# A nanobody against a YCII-related domain-containing protein

The target was a YCII-related domain-containing protein from the Terrabacteria group.

Target sequence: MQFDRFTITLLVLRPDAPELDEAAADALQDAHMAHLADLHEAGHLLAAGPLLGDPDRRFRGLSILNVDPERARALKEDDPAVRAGLYTIEAYPWIVPGGAMAFSPARFPRSMADARSVSSTDGREE

Starting nanobody, numbered sequentially along the chain: QVQLVESGGGLVQTGGSLRLSCAASGRTGSIFTVGWFRQAPGKEREFVSSIVMVAGTTFYANSVKGRFTISRDNAKNTVYLQMNSLKAEDTAVYYCAARTRPLDDYDKPSSYRYWGQGTQVTVSS

Backbone model:
């Protein structure tokens, strides 16, 4: 049996994450979404979204990439939300049976306003 | 702008039930999560329950698990809180709130951008 290899990254909330006012938080949200969309357009990021239900409320987002964990971490460390000190990145190899995963080529939204125009995929972000 | 209007509060005896509604209007497509918070006199607002509107995922404070059920009707932009087996300590003003940023905390009042005016729930023994 052949396996396909991916990388899963997690956004992990820092204990010392800054408190942001509403305008700064909105701007950072949009910048974060644009960064994910850039990685998707470049062919590196296959899927991304908020991670729900962590009882410790530390794990906030999950992404699936088609590059190795070291490369994935480097790409995700450029995320504006990471650079602003909200999150750190964890990256792990993920293997599945060959051909078991297919990912939509649909574009990622670049902001919350853009997410409304993409309707079927809005609200996906890390 | 999003507006939230709560209804369904009232006076009920211990062991009774109430159903709260939260009707959302305005730019409702921006809402990621609707939450219920409550505030008893002299206390801070505390998290009760929340629902992620697109996914239907629910969260509950430990004090209400098994007694309260949150649900949504996306066609009506309305969220419901079914409160069963009510206790005196459930007496409070109940607030509906909306969170727009998916990565914010689901159980902190500071993560919620829009708030309703509140509806009083009084549980008499």
């Amino acid at each position: 049996m052949q396996f396909d290899r991916f990388t899963i990254t997690l956004l992990v909330l820092r204990p010392d994450a800054p408190e942001l006012d509403e305008a700064a938080a909105d701007a950072l949200q949009d910048a974060h979404m644009a960064h994910l969309a850039d990685l998707h357009e470049a062919g590196h990021l296959l899927a991304a979204g908020p991670l729900l239900g962590d009882p410790d409320r530390r794990f906030r987002g999950l992404s699936i990439l088609n590059v190795d964990p070291e490369r994935a971490r480097a790409l995700k460390e450029d995320d504006p939300a990471v650079r602003a000190g909200l999150y750190t990145i964890e990256a792990y190899p993920w293997i599945v049976p060959g051909g078991a995963m297919a990912f939509s080529p649909a574009r990622f939204p670049r902001s919350m306003a853009d997410a409304r125009s993409v309707s079927s995929t809005d609200g996906r972000e890390e | 702008q999003v507006q939230l209007v709560e209804s369904g509060g009232g006076l009920v005896q211990t062991g009774g039930s109430l159903r709260l509604s939260c009707a959302a209007s305005g730019r409702t497509g921006s809402i990621f999560t609707v939450g219920w918070f409550r505030q008893a006199p002299g206390k801070e607002r505390e998290f009760v329950s929340s629902i992620v509107m697109v996914a239907g995922t629910t969260f509950y404070a430990n004090s209400v698990k098994g007694r309260f059920t949150i649900s949504r009707d996306n066609a009506k932009n309305t969220v419901y809180l079914q409160m069963n087996s009510l206790k005196a300590e459930d007496t409070a003003v109940y607030y509906c709130a909306a969170r727009t940023r998916p990565l914010d905390d689901y159980d902190k009042p500071s993560s919620y951008r829009y708030w309703g005016q509140g509806t009083q729930v009084t549980v008499s023994s």

All structures and binding effects here were computed, and none should be taken as a measurement.

## CDR3 and the target's charged residues

We began with R27L, D105L, D107R and R113Y, and the predicted interaction weakened. The model could not place this variant reliably. Binder D105 had formed a salt bridge with target R60, D107 with target R57, and R113 with target E22 and D26. Losing those pairings probably outweighed any relief from moving binder R27's positive charge away from target R116.

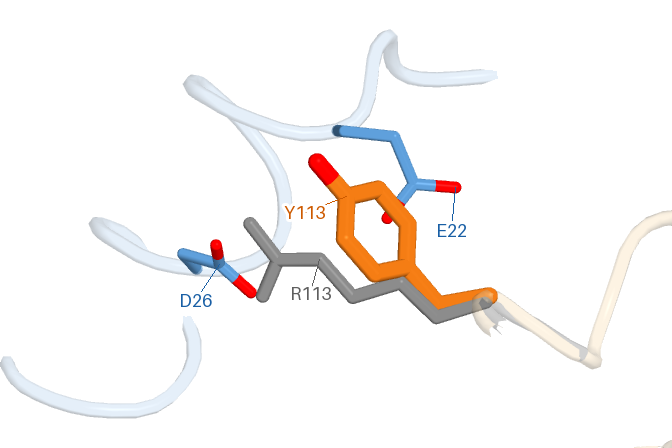
R113Y is laid onto the earlier design's pose beside E22 and D26, with the old side chain gray, the new one orange and target residues blue. These views use one predicted model apiece and draw its polar contacts as dashes; the text goes by what most predictions agree on, which may be fewer bonds.

With L103Y and D107E, engagement likely intensified a great deal. The leucine had rested against target H32, P50, R60 and Y87. Tyrosine also reached target L11 and G61 and hydrogen-bonded to H32, suggesting room for a large ring with a polar tip. E107 simply kept the bridge to target R57. Both changes entered the working design.

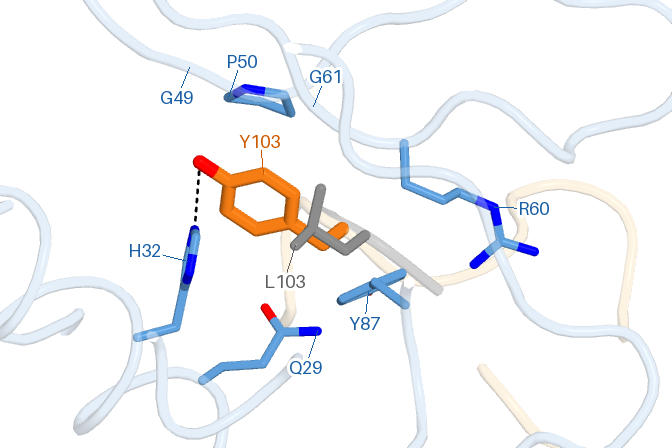
L103Y is shown with target Q29, H32, P50, R60 and G61.

## CDR1 and the middle of CDR3

Relative to the working design, G29S, S30R, P102F and D105N seemed to favor complex formation in the model. Where proline had touched target P50 and M112, F102 lay against Q29, H32, M33 and P50, a largely nonpolar bed for a ring. In CDR1, S29 met target A113, and R30 left target R116 to pair with D26. N105 traded salt bridges for a hydrogen bond to the target's P55 backbone. The pose shifted too, so credit could not be divided. We kept all four.

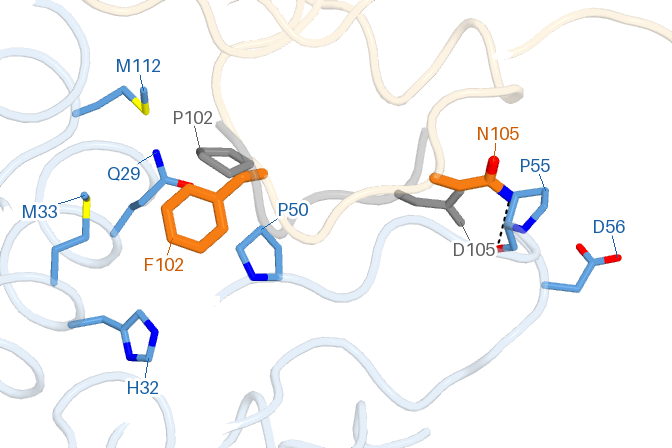
P102F and D105N are shown with target Q29, H32, M33, P50 and P55.

With S29G and Y103L installed, the nanobody was expected to be a far inferior binder. No dependable pose emerged. These reversions removed the serine touching target A113 and the hydroxyl bonded to target H32, and either could have mattered.

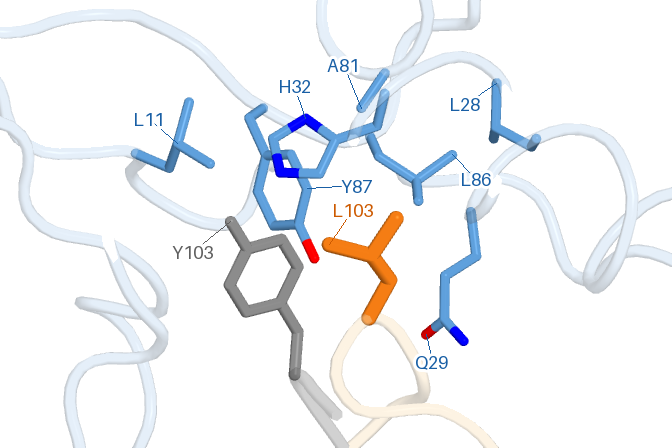
Y103L is shown with target L11, Q29, H32 and Y87.

Per the model, F102Y and Y103L probably lowered affinity sharply. Again the placement was uncertain. A hydroxyl at binder position 102 might have suited the surface around target M33 and P50 poorly, but losing the neighboring tyrosine could have been enough.

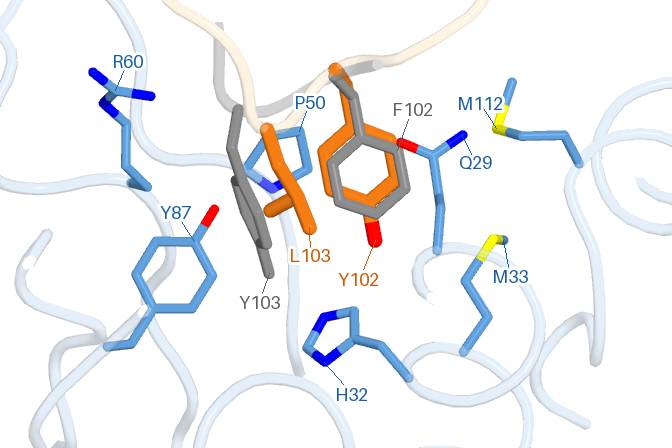
Y103L and F102Y are shown with target H32, M33, P50 and R60.

In the R101E and R113Y variant, the predicted interaction was greatly weakened. Binder R101 had touched target A25, while R113 bridged to target E22 and D26. There was no trustworthy pose, but removing positive charges and adding a negative one beside this acidic helix was a plausible cause.

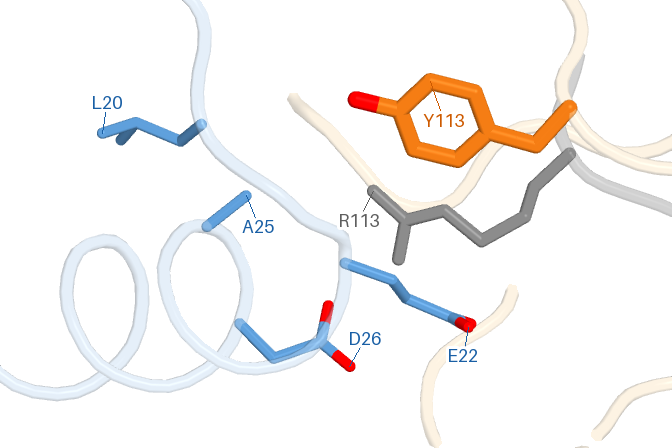
R113Y is shown with target E22, A25 and D26.

## The edges of the interface

With V34M and E107D, engagement likely intensified. Binder position 34 made no lasting target contact before or after, and either acid at 107 touched target P55. The contacts did not explain the gain. Both changes were carried forward.

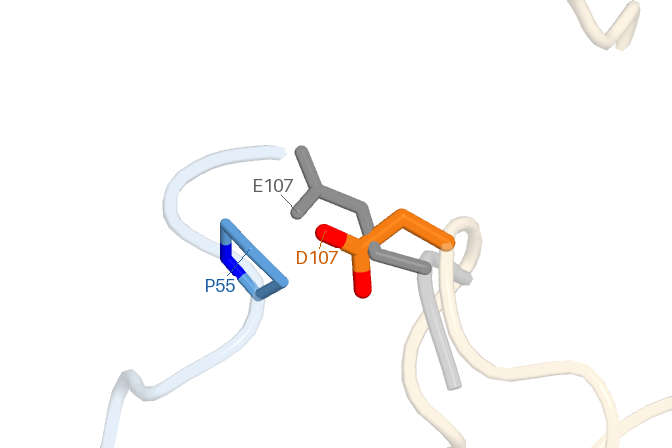
E107D is shown with target P55.

F59S and D104E seemed to disfavor the modelled complex. Binder F59, in CDR2, had leaned on target L52, and the small, polar serine lost that hydrophobic contact. Position 104 only grazed the target with either acid, making the missing ring the likelier cause, although binder R113 also lost its bridge to target D26.

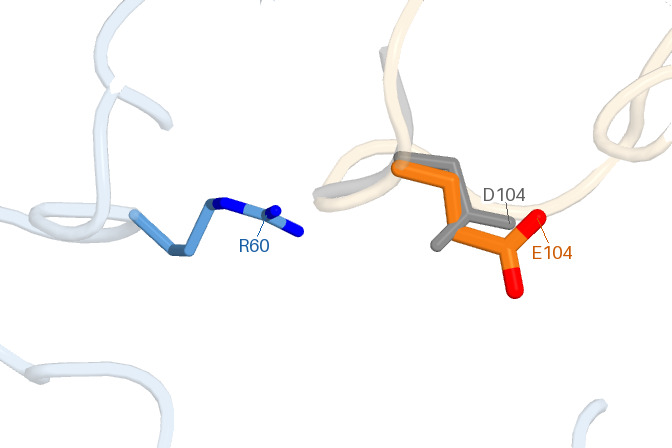
D104E is shown with target R60.

With N105L and R113Y installed, we had a predicted inferior binder. Leucine lay against target R57 and R60 but could not reproduce the asparagine's hydrogen bonds to R57 and the P55 backbone. Y113 still touched target E22 but gave up the bridge to D26. Nonpolar contact apparently did not repay the lost polar bonds.

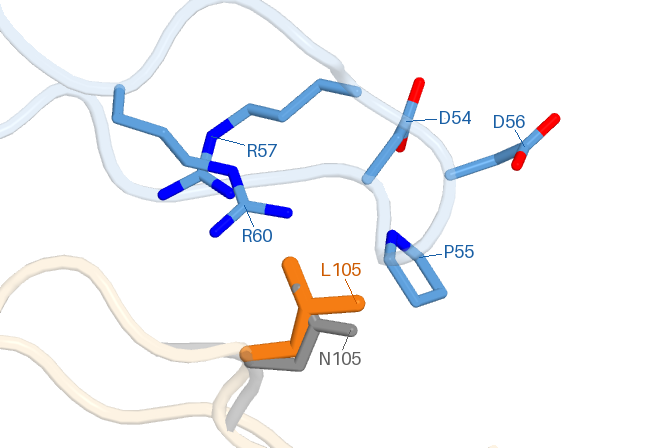
N105L is shown with target P55, R57 and R60.

Per the model, I31E and N105F probably cut affinity steeply. The pose was unresolved. Binder I31 had bonded to target R116 through its backbone, so an acidic side chain was no assured benefit. Phenylalanine, meanwhile, lacked the amide that N105 had offered the target loop.

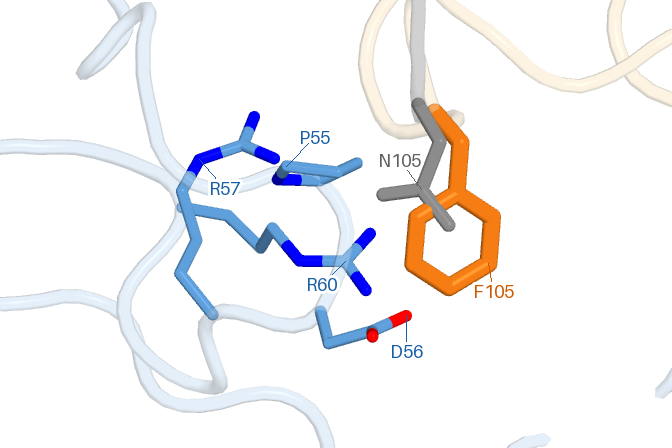
N105F is laid onto the earlier design's pose near target P55, D56, R57 and R60.

In the F32Y and D104Y variant, the computed interaction was much weaker. Binder F32 had sat against target L52 and M112, while D104 only brushed target R57 and R60. A hydroxyl among nonpolar neighbors or extra bulk at 104 might have been responsible, but no credible pose was available to tell.

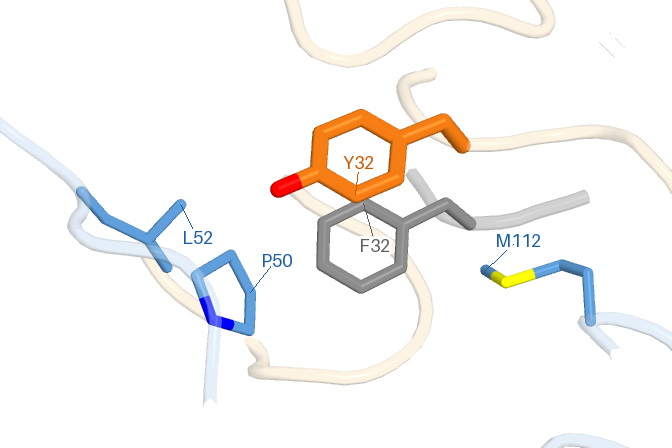
F32Y is shown with target P50, L52 and M112.

## Around target H32 and P50

With F102T and Y103H, engagement likely faded severely. The model found no convincing placement. Both side chains became smaller, and presumably could not cover the target surface spanning L11, H32, M33 and P50 as the original rings had.

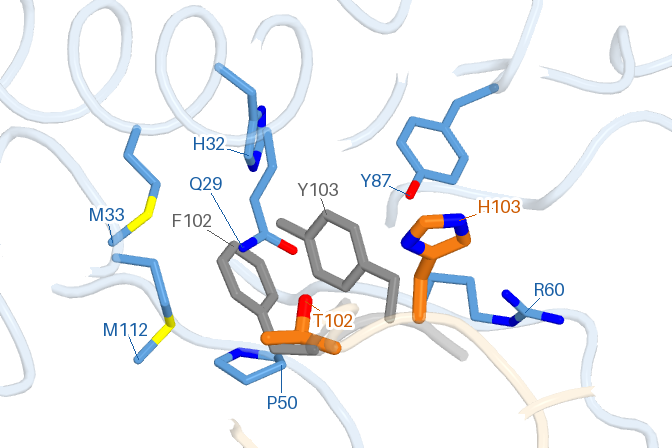
Y103H and F102T are shown with target H32, M33, P50 and Y87.

T28M, T100I, Y103H and N105G seemed to disfavor the modelled complex strongly. This variant also lacked a reliable pose. Binder T28 and T100 had bonded through their backbones to target R116 and Q29, respectively, so those bonds need not have vanished. Shortening the ring at 103 and removing the amide at 105 were more direct losses, though neither was isolated.

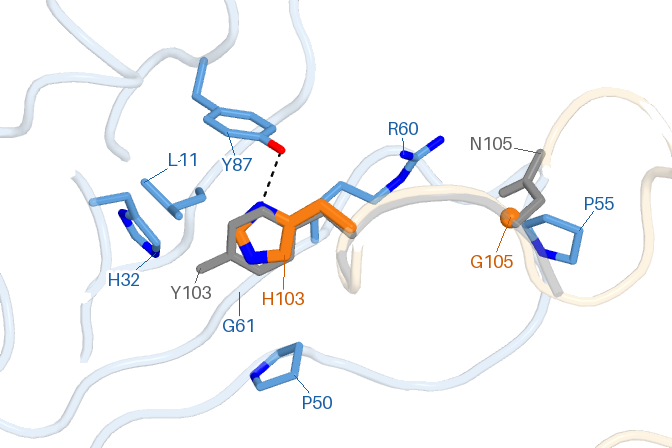
Y103H and N105G are shown with target L11, H32, P50, P55 and R60.

With I31L and Y103L installed, the nanobody was predicted to be a far poorer binder. L31 kept the backbone bond to target R116. L103 kept target P50, R60 and Y87 but lost L11, G61 and H32, hydrogen bond included. That contrast pointed to the tyrosine's reach and hydroxyl as the main loss.

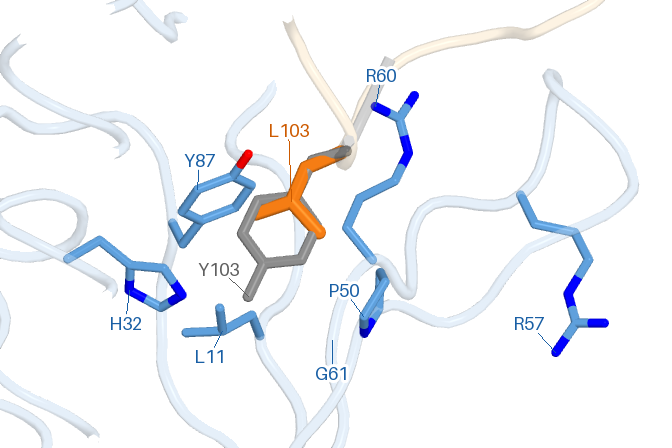
Y103L is shown with target L11, H32, P50, R60, G61 and Y87.

Per the model, Y103R and Y106R probably reduced affinity greatly. R103 hydrogen-bonded to target Y87 and kept its backbone bond to R60, but abandoned L11, H32, P50 and G61. At binder position 106, a ring resting on target G53 and P55 gave way to a hydrogen bond with the G53 backbone. Flexible, charged chains apparently replaced the aromatic surfaces poorly.

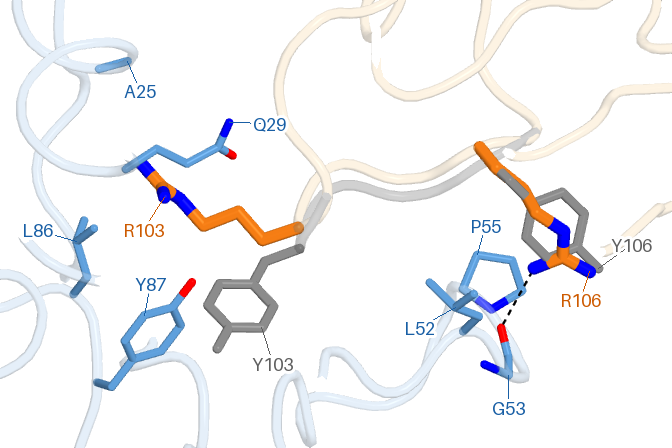
Y103R and Y106R are shown with target L52, G53, P55 and Y87.

## The start of CDR3

In the R99L and R101L variant, the predicted interaction was strengthened. Binder position 99 made no steady target contact either way. R101 had touched target A25 without a salt bridge, and leucine reached both A25 and Q29, suggesting that nonpolar contact sufficed there. The pose also shifted, and binder D107 regained its bridge to target R57. We kept both changes.

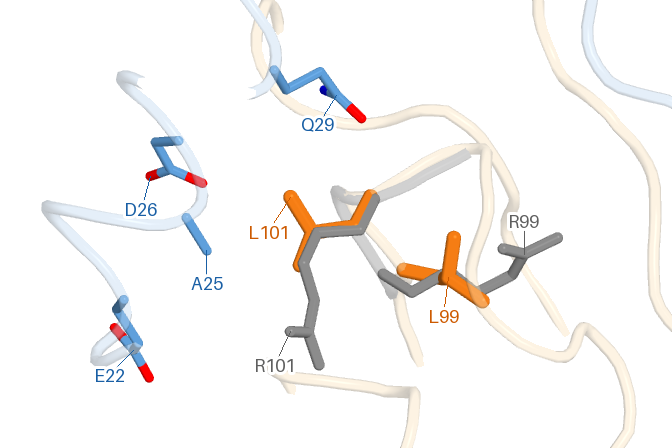
R101L and R99L are shown with target E22, A25, D26 and Q29.

## What the target wants

That design was the best overall, predicted to bind far better than the start and modelled with a confident interface.

Final sequence: QVQLVESGGGLVQTGGSLRLSCAASGRTSRIFTMGWFRQAPGKEREFVSSIVMVAGTTFYANSVKGRFTISRDNAKNTVYLQMNSLKAEDTAVYYCAALTLFYDNYDKPSSYRYWGQGTQVTVSS

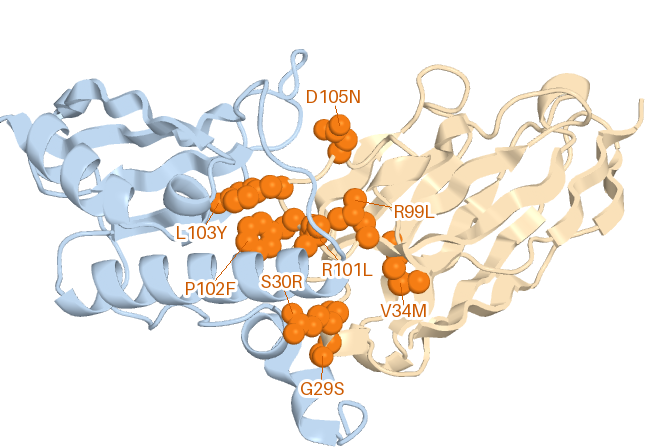
The final complex has the target in pale blue, the binder in pale orange and the side chains that differ from the start as orange spheres.

Changes always came in groups, so preferences at single positions remain inferences. The predictions favored an aromatic center in CDR3: F102 against target H32, M33, P50 and M112, and Y103 reaching target L11 and G61 while hydrogen-bonding to H32. Nonpolar support came from binder L101 on target A25 and Q29, F32 on M112, F59 on L52, and Y106 on G53 and R57.

Around that center, the predictions favored complementary charges: binder R113 with target E22 and D26, R30 with target D30, and D107 with target R57. Asparagine suited binder position 105, and the CDR1 backbone at T28 and I31 held target R116.

The model disfavored variants that replaced binder Y103 with leucine, histidine or arginine, exchanged F32, F59, F102 or Y106 for more polar residues, put bulky hydrophobic groups at 105, or removed or reversed the charges facing the target's acidic helix at R113 and its R57 at D107.